The target is a PilT domain protein from Nitrospirota. Its binding site is a mostly helical surface where aromatic and aliphatic side chains lie between charged ones, and the binder is a 75-residue minibinder.

Target sequence: MLFVFVDTSALVAFFDKSDNHHLEAIAKMKVIKQQKIKLLMSDYIFDETVTMVLAKVGHKIAVEVGESILNQHIIKIVSLSDAIKRRAWEYFKRHNDKIYSFTDCTSFVLMEEKGISYYFSFDDDFKRAGFIDIYRRYL

Starting binder: SDQEMYQRFLRQLAEQSNKLLFEVLDIWGFSDEDIDRLIEIARRIRAGETTVDELPEEDRDLFRRAFPLYKAVFH

Structure prediction before any mutation:
Amino acid sequence: MLFVFVDTSALVAFFDKSDNHHLEAIAKMKVIKQQKIKLLMSDYIFDETVTMVLAKVGHKIAVEVGESILNQHIIKIVSLSDAIKRRAWEYFKRHNDKIYSFTDCTSFVLMEEKGISYYFSFDDDFKRAGFIDIYRRYL
Amino acid sequence: SDQEMYQRFLRQLAEQSNKLLFEVLDIWGFSDEDIDRLIEIARRIRAGETTVDELPEEDRDLFRRAFPLYKAVFH
């Protein structure tokens, strides 16, 4: 069973029809479902996604996005352990020449711990960190 | 408004006039049976035959999971 890490950029693109990647996100989600690929995200990704929709669109829609993510079973949501957060902090300190958010660093560490090599994102950060775009795997 | 979104959701379900909506429902884990039920519910509500509150619990739950997704994506 293949797990793919999904990040904030992919989720925002899926939910926001004004996003430049909206239709692409939907098309990719269809293929992911067809290939029986499992998606995984962290509670930090949930936080960042809802917070970004709040800022970009507004509170009412942020609530609807949050409810949709919390009331589904296609994406596994993992709570980050204290150990992962501490390792992510060390990772964040070491990579001063790349603009990684702390949330990105938690994602990278979680992926390493879970043995997940593939991501679903419209951001370059995962590629820079050495992970593999799922699009390249099945297209 | 929420009421305008609700009426649009019902119309798009009943008339099947937004193909992207059905793709989104499928992606988010609504089965073909779930989708057929949503269409039927929407047609009955638009015909004045029932309301959301009058639906059996399972149909109410189905509708109440689908409408937030619709609002999230199609606002």

The binder meets the target mainly through its second and fourth helices. Helix 2 faces target Phe14, Phe15, Ile26, Lys30 and Lys33, while helix 4 faces Phe15, Glu64, Val65 and Ser68. Every structure and outcome here comes from computation, with nothing measured. Each mutant makes one edit to the current lead, initially the starting binder, and is compared with it.

His75Asp is predicted to be neutral. The binder's terminal histidine rests against target Val57 and Ile61, whereas aspartate reaches only Ile61. The Val57 contact appears to matter little, and the lead is unchanged.

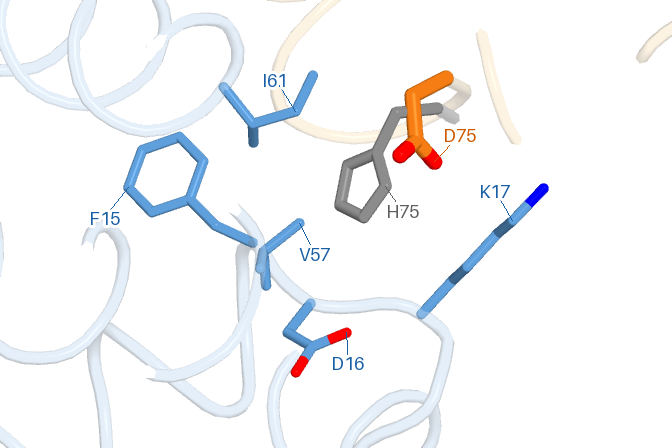
His75Asp beside target Val57 and Ile61, with the old side chain gray, the new one orange and target residues blue. Only one of the repeated predictions is pictured each time, with dashes for its possible hydrogen bonds; the text goes by what most predictions agree on, which may be fewer bonds.

Ala72Tyr scores far below the current lead. In helix 4, the alanine's methyl group fits against target Phe15, Glu64 and Val65. The tyrosine mutant cannot be placed reliably on the target, probably because this spot has no room for a ring.

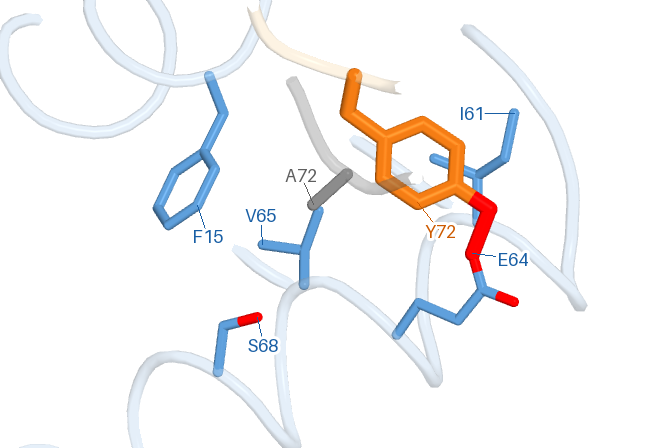
Ala72Tyr with target Phe15, Glu64 and Val65.

Leu20Tyr is predicted to improve binding. Leucine in helix 2 contacts target Ile26; tyrosine keeps that contact and adds a hydrogen bond to His22. A side chain offering both a nonpolar face and a polar tip seems to suit these neighbors. Elsewhere, binder Trp28 gains contact with target Met29, and binder Arg65 with target Asn71. This mutant becomes the current lead.

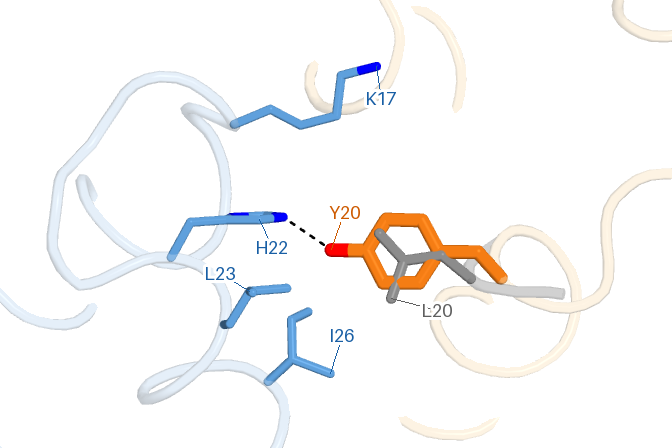
Leu20Tyr with target His22 and Ile26.

With Lys71Arg, predicted affinity falls sharply. Both side chains lie against target Glu64 from helix 4 and form a salt bridge with it, but arginine also brings its positive charge near target Lys60. Repulsion may explain the drop, though binder Glu23 also loses its packing against target Lys30. Keeping the charge does not guarantee a harmless edit, and lysine stays.

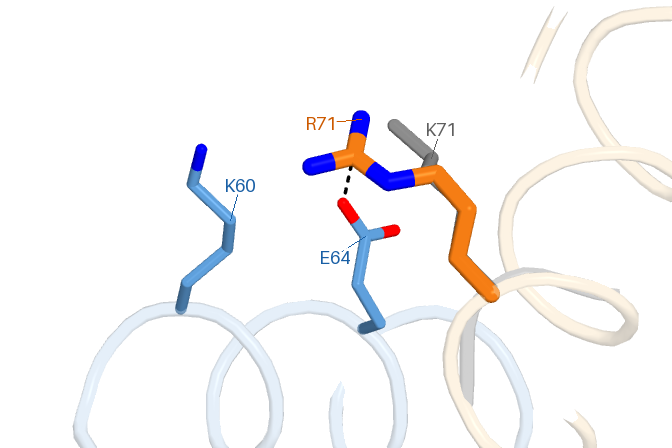
Lys71Arg with target Lys60 and Glu64.

The Ala72Asn mutant is expected to be a much weaker binder. As with tyrosine, no trustworthy bound arrangement emerges. Even this modest amide may be too large, or too polar, for the space that alanine fills by target Phe15 and Val65.

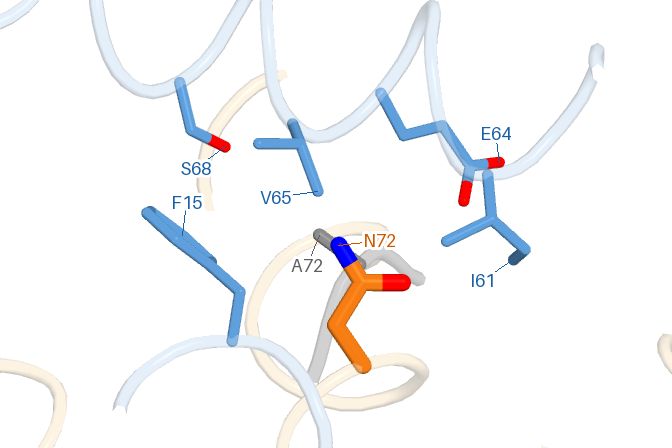
Ala72Asn with target Phe15, Glu64 and Val65.

Pro68Ser scores above the current lead and replaces it. The proline in helix 4 only grazes target Glu64, Glu67 and Ser68, while the new serine hydrogen-bonds to Glu64. Binder Asp2 also no longer sits near the like charge of Glu64. Removing proline restores a backbone NH and may ease the helix, so the new bond need not be the whole explanation.

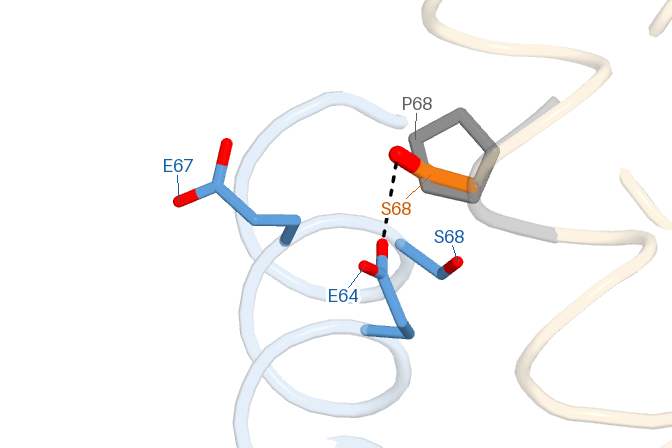
Pro68Ser with target Glu64, Glu67 and Ser68.

Trp28Val is predicted to be strongly deleterious. From helix 2, tryptophan nestles among target Phe14, Phe15, Met29, Ser68, Ile69, Gln72, Ile74 and Ile75, and donates a hydrogen bond to the backbone of that serine. Valine reaches only Phe14, presumably leaving a largely hydrophobic pocket unfilled. The backbone hydrogen bond from binder Leu69 to target Ser68 disappears too.

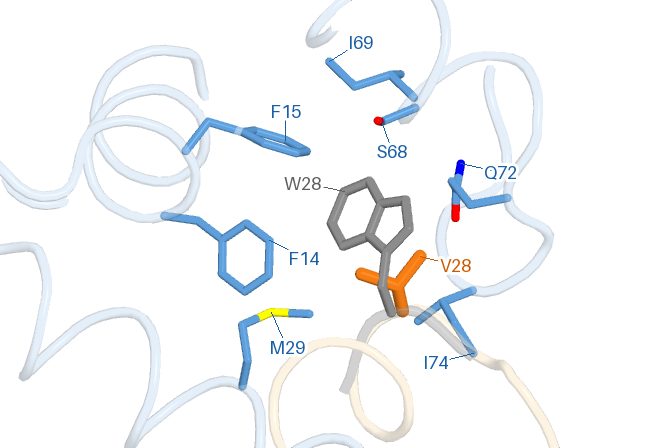
Trp28Val with target Phe14, Phe15, Met29, Ser68, Ile69, Gln72 and Ile74.

Ser68Thr in the binder leaves predicted affinity about the same. Threonine trades the hydrogen bond to target Glu64 for packing against Glu64 and Glu67. Binder Tyr20 gains contact with target Lys17, while binder Leu69 loses its backbone bond. Serine is kept, but its hydrogen bond appears replaceable, which fits the idea that removing proline was what helped.

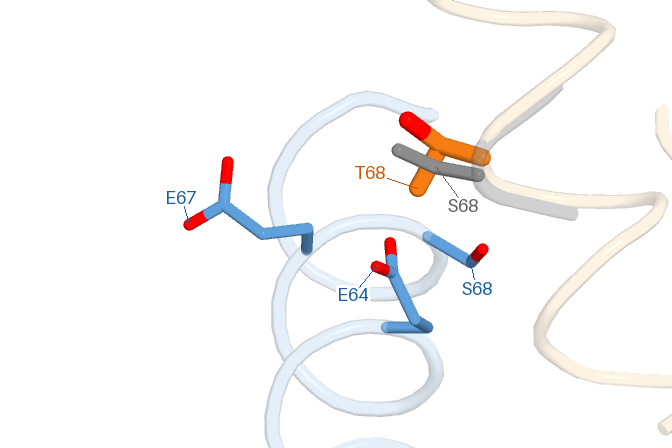
Binder Ser68Thr with target Glu64, Glu67 and Ser68.

Trp28Met is predicted to impair binding severely. Methionine is long and hydrophobic, yet it touches only target Phe14 and Gln72 and loses the hydrogen bond. A flexible chain seems a poor substitute for a broad, rigid ring system.

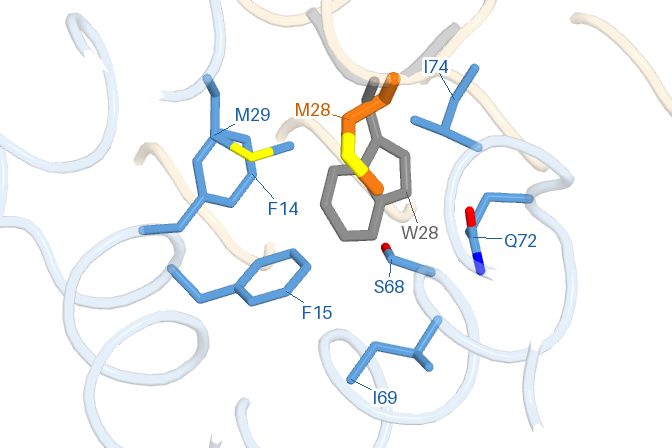
Trp28Met with target Phe14, Phe15, Ile69 and Gln72.

Predicted affinity also falls steeply with Trp28Ser. Serine merely brushes target Phe14 and Ile74. Its hydroxyl can donate a hydrogen bond in principle, but the side chain is probably too short to reach tryptophan's partner or fill the pocket.

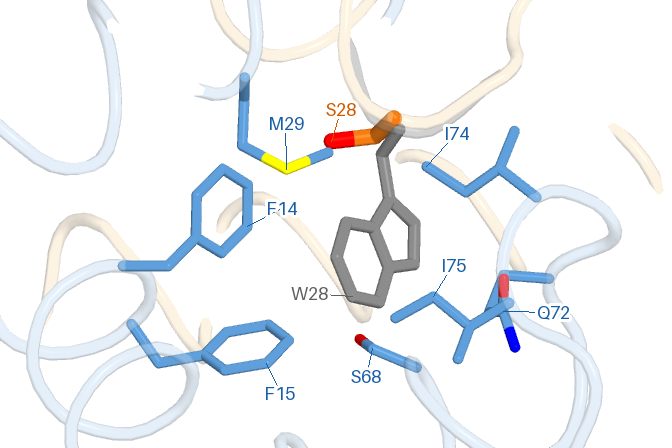
Trp28Ser with target Phe14, Ser68 and Ile74.

Glu23Leu scores level with the current lead. In helix 2, the glutamate's salt bridge to target Lys30 gives way to leucine packing against Ile26 and Lys30. Lysine has a hydrocarbon stem as well as a charged tip, so either kind of partner may serve. Glutamate remains.

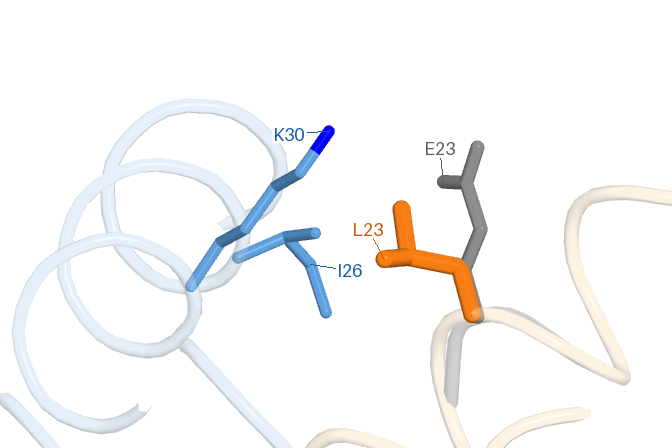
Glu23Leu with target Ile26 and Lys30.

Trp28Phe is expected to give a far weaker binder. Phenylalanine retains contact with target Phe14, Phe15, Ser68 and Gln72, but misses Met29, Ile69, Ile74 and Ile75 and has no ring NH to donate. A new hydrogen bond from binder His75 to the backbone of target Phe15 does not compensate. Aromatic character alone seems insufficient, although these mutants do not separate tryptophan's size from its hydrogen bond.

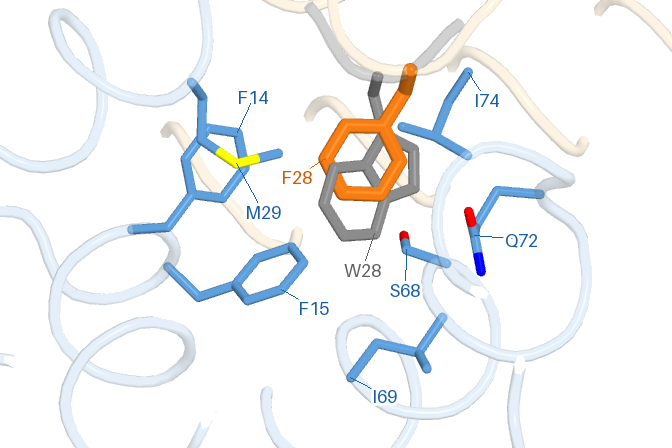
Trp28Phe with target Phe14, Phe15, Ser68 and Gln72.

His75Ala is predicted to have little effect. Like aspartate, alanine keeps contact with target Ile61 and gives up Val57, again suggesting that the terminal side chain contributes little. The lead keeps histidine.

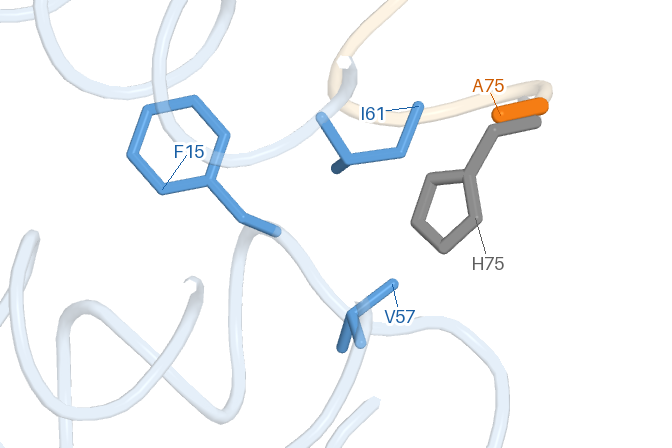
His75Ala with target Val57 and Ile61.

Ala72Pro scores below the current lead, though less drastically than the other edits here. Proline preserves the contacts with target Phe15, Glu64 and Val65. Binder Leu69 even gains contact with target Phe14 and Phe15, and binder Ser68 forms a backbone hydrogen bond with target Ser68. The contacts therefore do not explain the loss; proline may be compact enough to fit but strain helix 4.

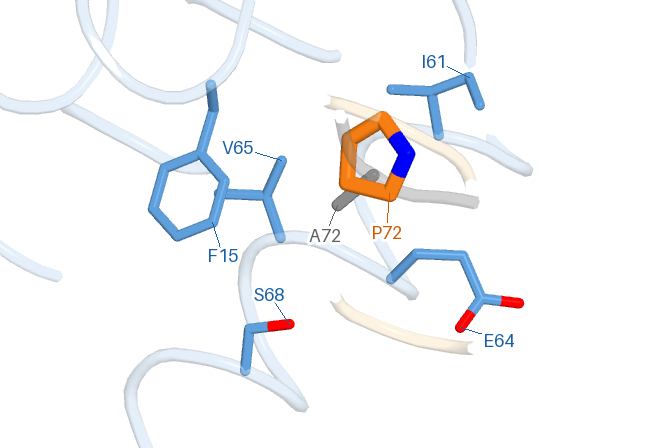
Ala72Pro with target Phe15, Glu64 and Val65.

Ile27Ala is predicted to be beneficial. Isoleucine in helix 2 touches target Phe14, Ile26, Met29 and Lys30, and alanine keeps only Phe14 and Ile26. However, neighboring Trp28 now reaches target Leu11, and binder Phe30 makes a backbone hydrogen bond to target Lys33. Binder Tyr20 exchanges contact with Ile26 for Lys17, and binder Asp26 loses packing against Lys33. The smaller side chain may let the helix settle more favorably around the tryptophan. This mutant becomes the current lead.

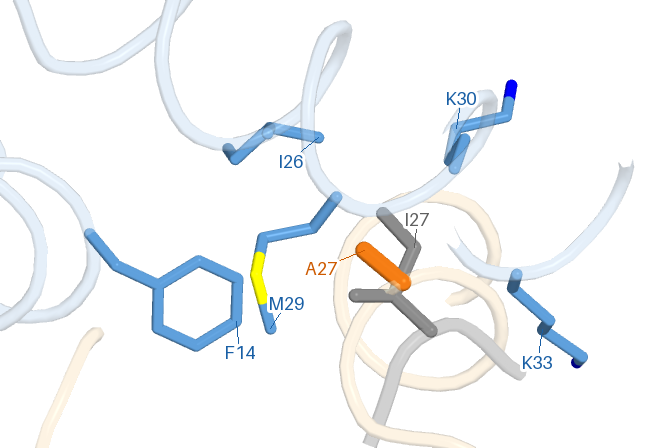
Ile27Ala with target Phe14, Ile26, Met29 and Lys30.

Arg65Met is predicted to be neutral. Both side chains lean on target Asn71 from helix 4, so the contact seems to need no positive charge. Arginine is retained.

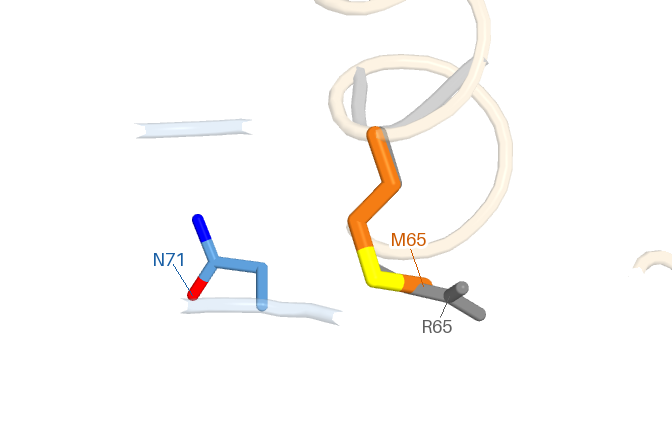
Arg65Met with target Asn71.

His75Phe scores about the same as the current lead. Phenylalanine contacts target Val57 and Ile61 just as histidine does. With acidic, small and aromatic replacements all tolerated, this position appears to have little preference, and the edit is not carried forward.

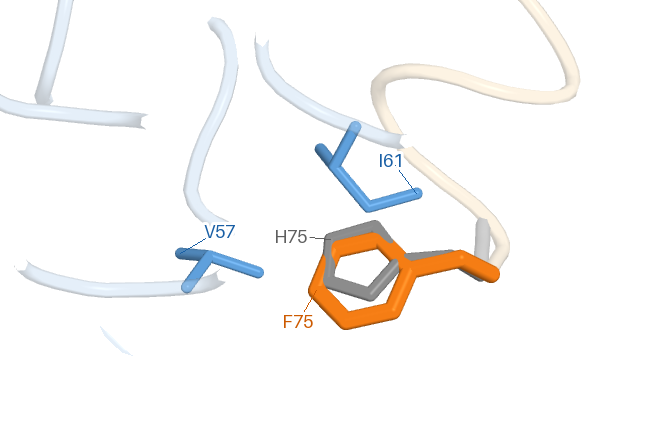
His75Phe with target Val57 and Ile61.

The best design combines Leu20Tyr, Pro68Ser and Ile27Ala. It scores far above the starting binder, and its interface is predicted with confidence.

Final binder: SDQEMYQRFLRQLAEQSNKYLFEVLDAWGFSDEDIDRLIEIARRIRAGETTVDELPEEDRDLFRRAFSLYKAVFH

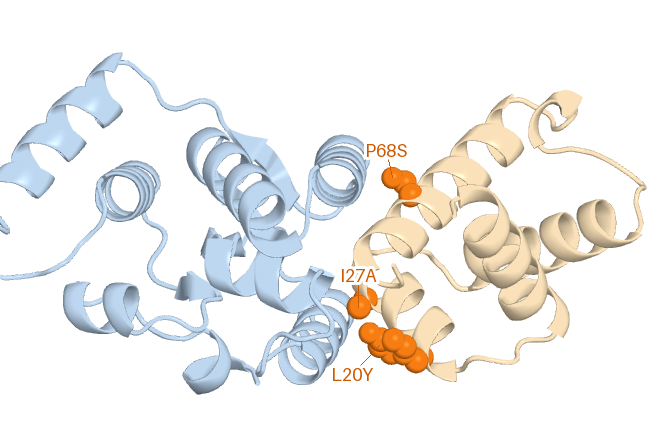
The final complex, with the target pale blue, the binder pale orange and side chains that differ from the start as orange spheres.

Against this target, the predictions favor a tryptophan at binder position 28, filling the pocket around target Phe14, Phe15, Met29 and Ile69 and hydrogen-bonding to the backbone of target Ser68. They favor alanine at binder position 72, against target Phe15 and Val65, and lysine at 71, paired with target Glu64. Around these anchors, the binder fares best with alanine at 27, a tyrosine at 20 that reaches target His22, and serine or threonine at 68. Binder Asp26 keeps its salt bridge to target Lys33 but was never varied, while positions 23, 65 and 75 accept every replacement tried.

The predictions argue against shrinking Trp28, even to phenylalanine, against enlarging Ala72, against arginine at 71 near target Lys60, and against proline at binder positions 68 or 72.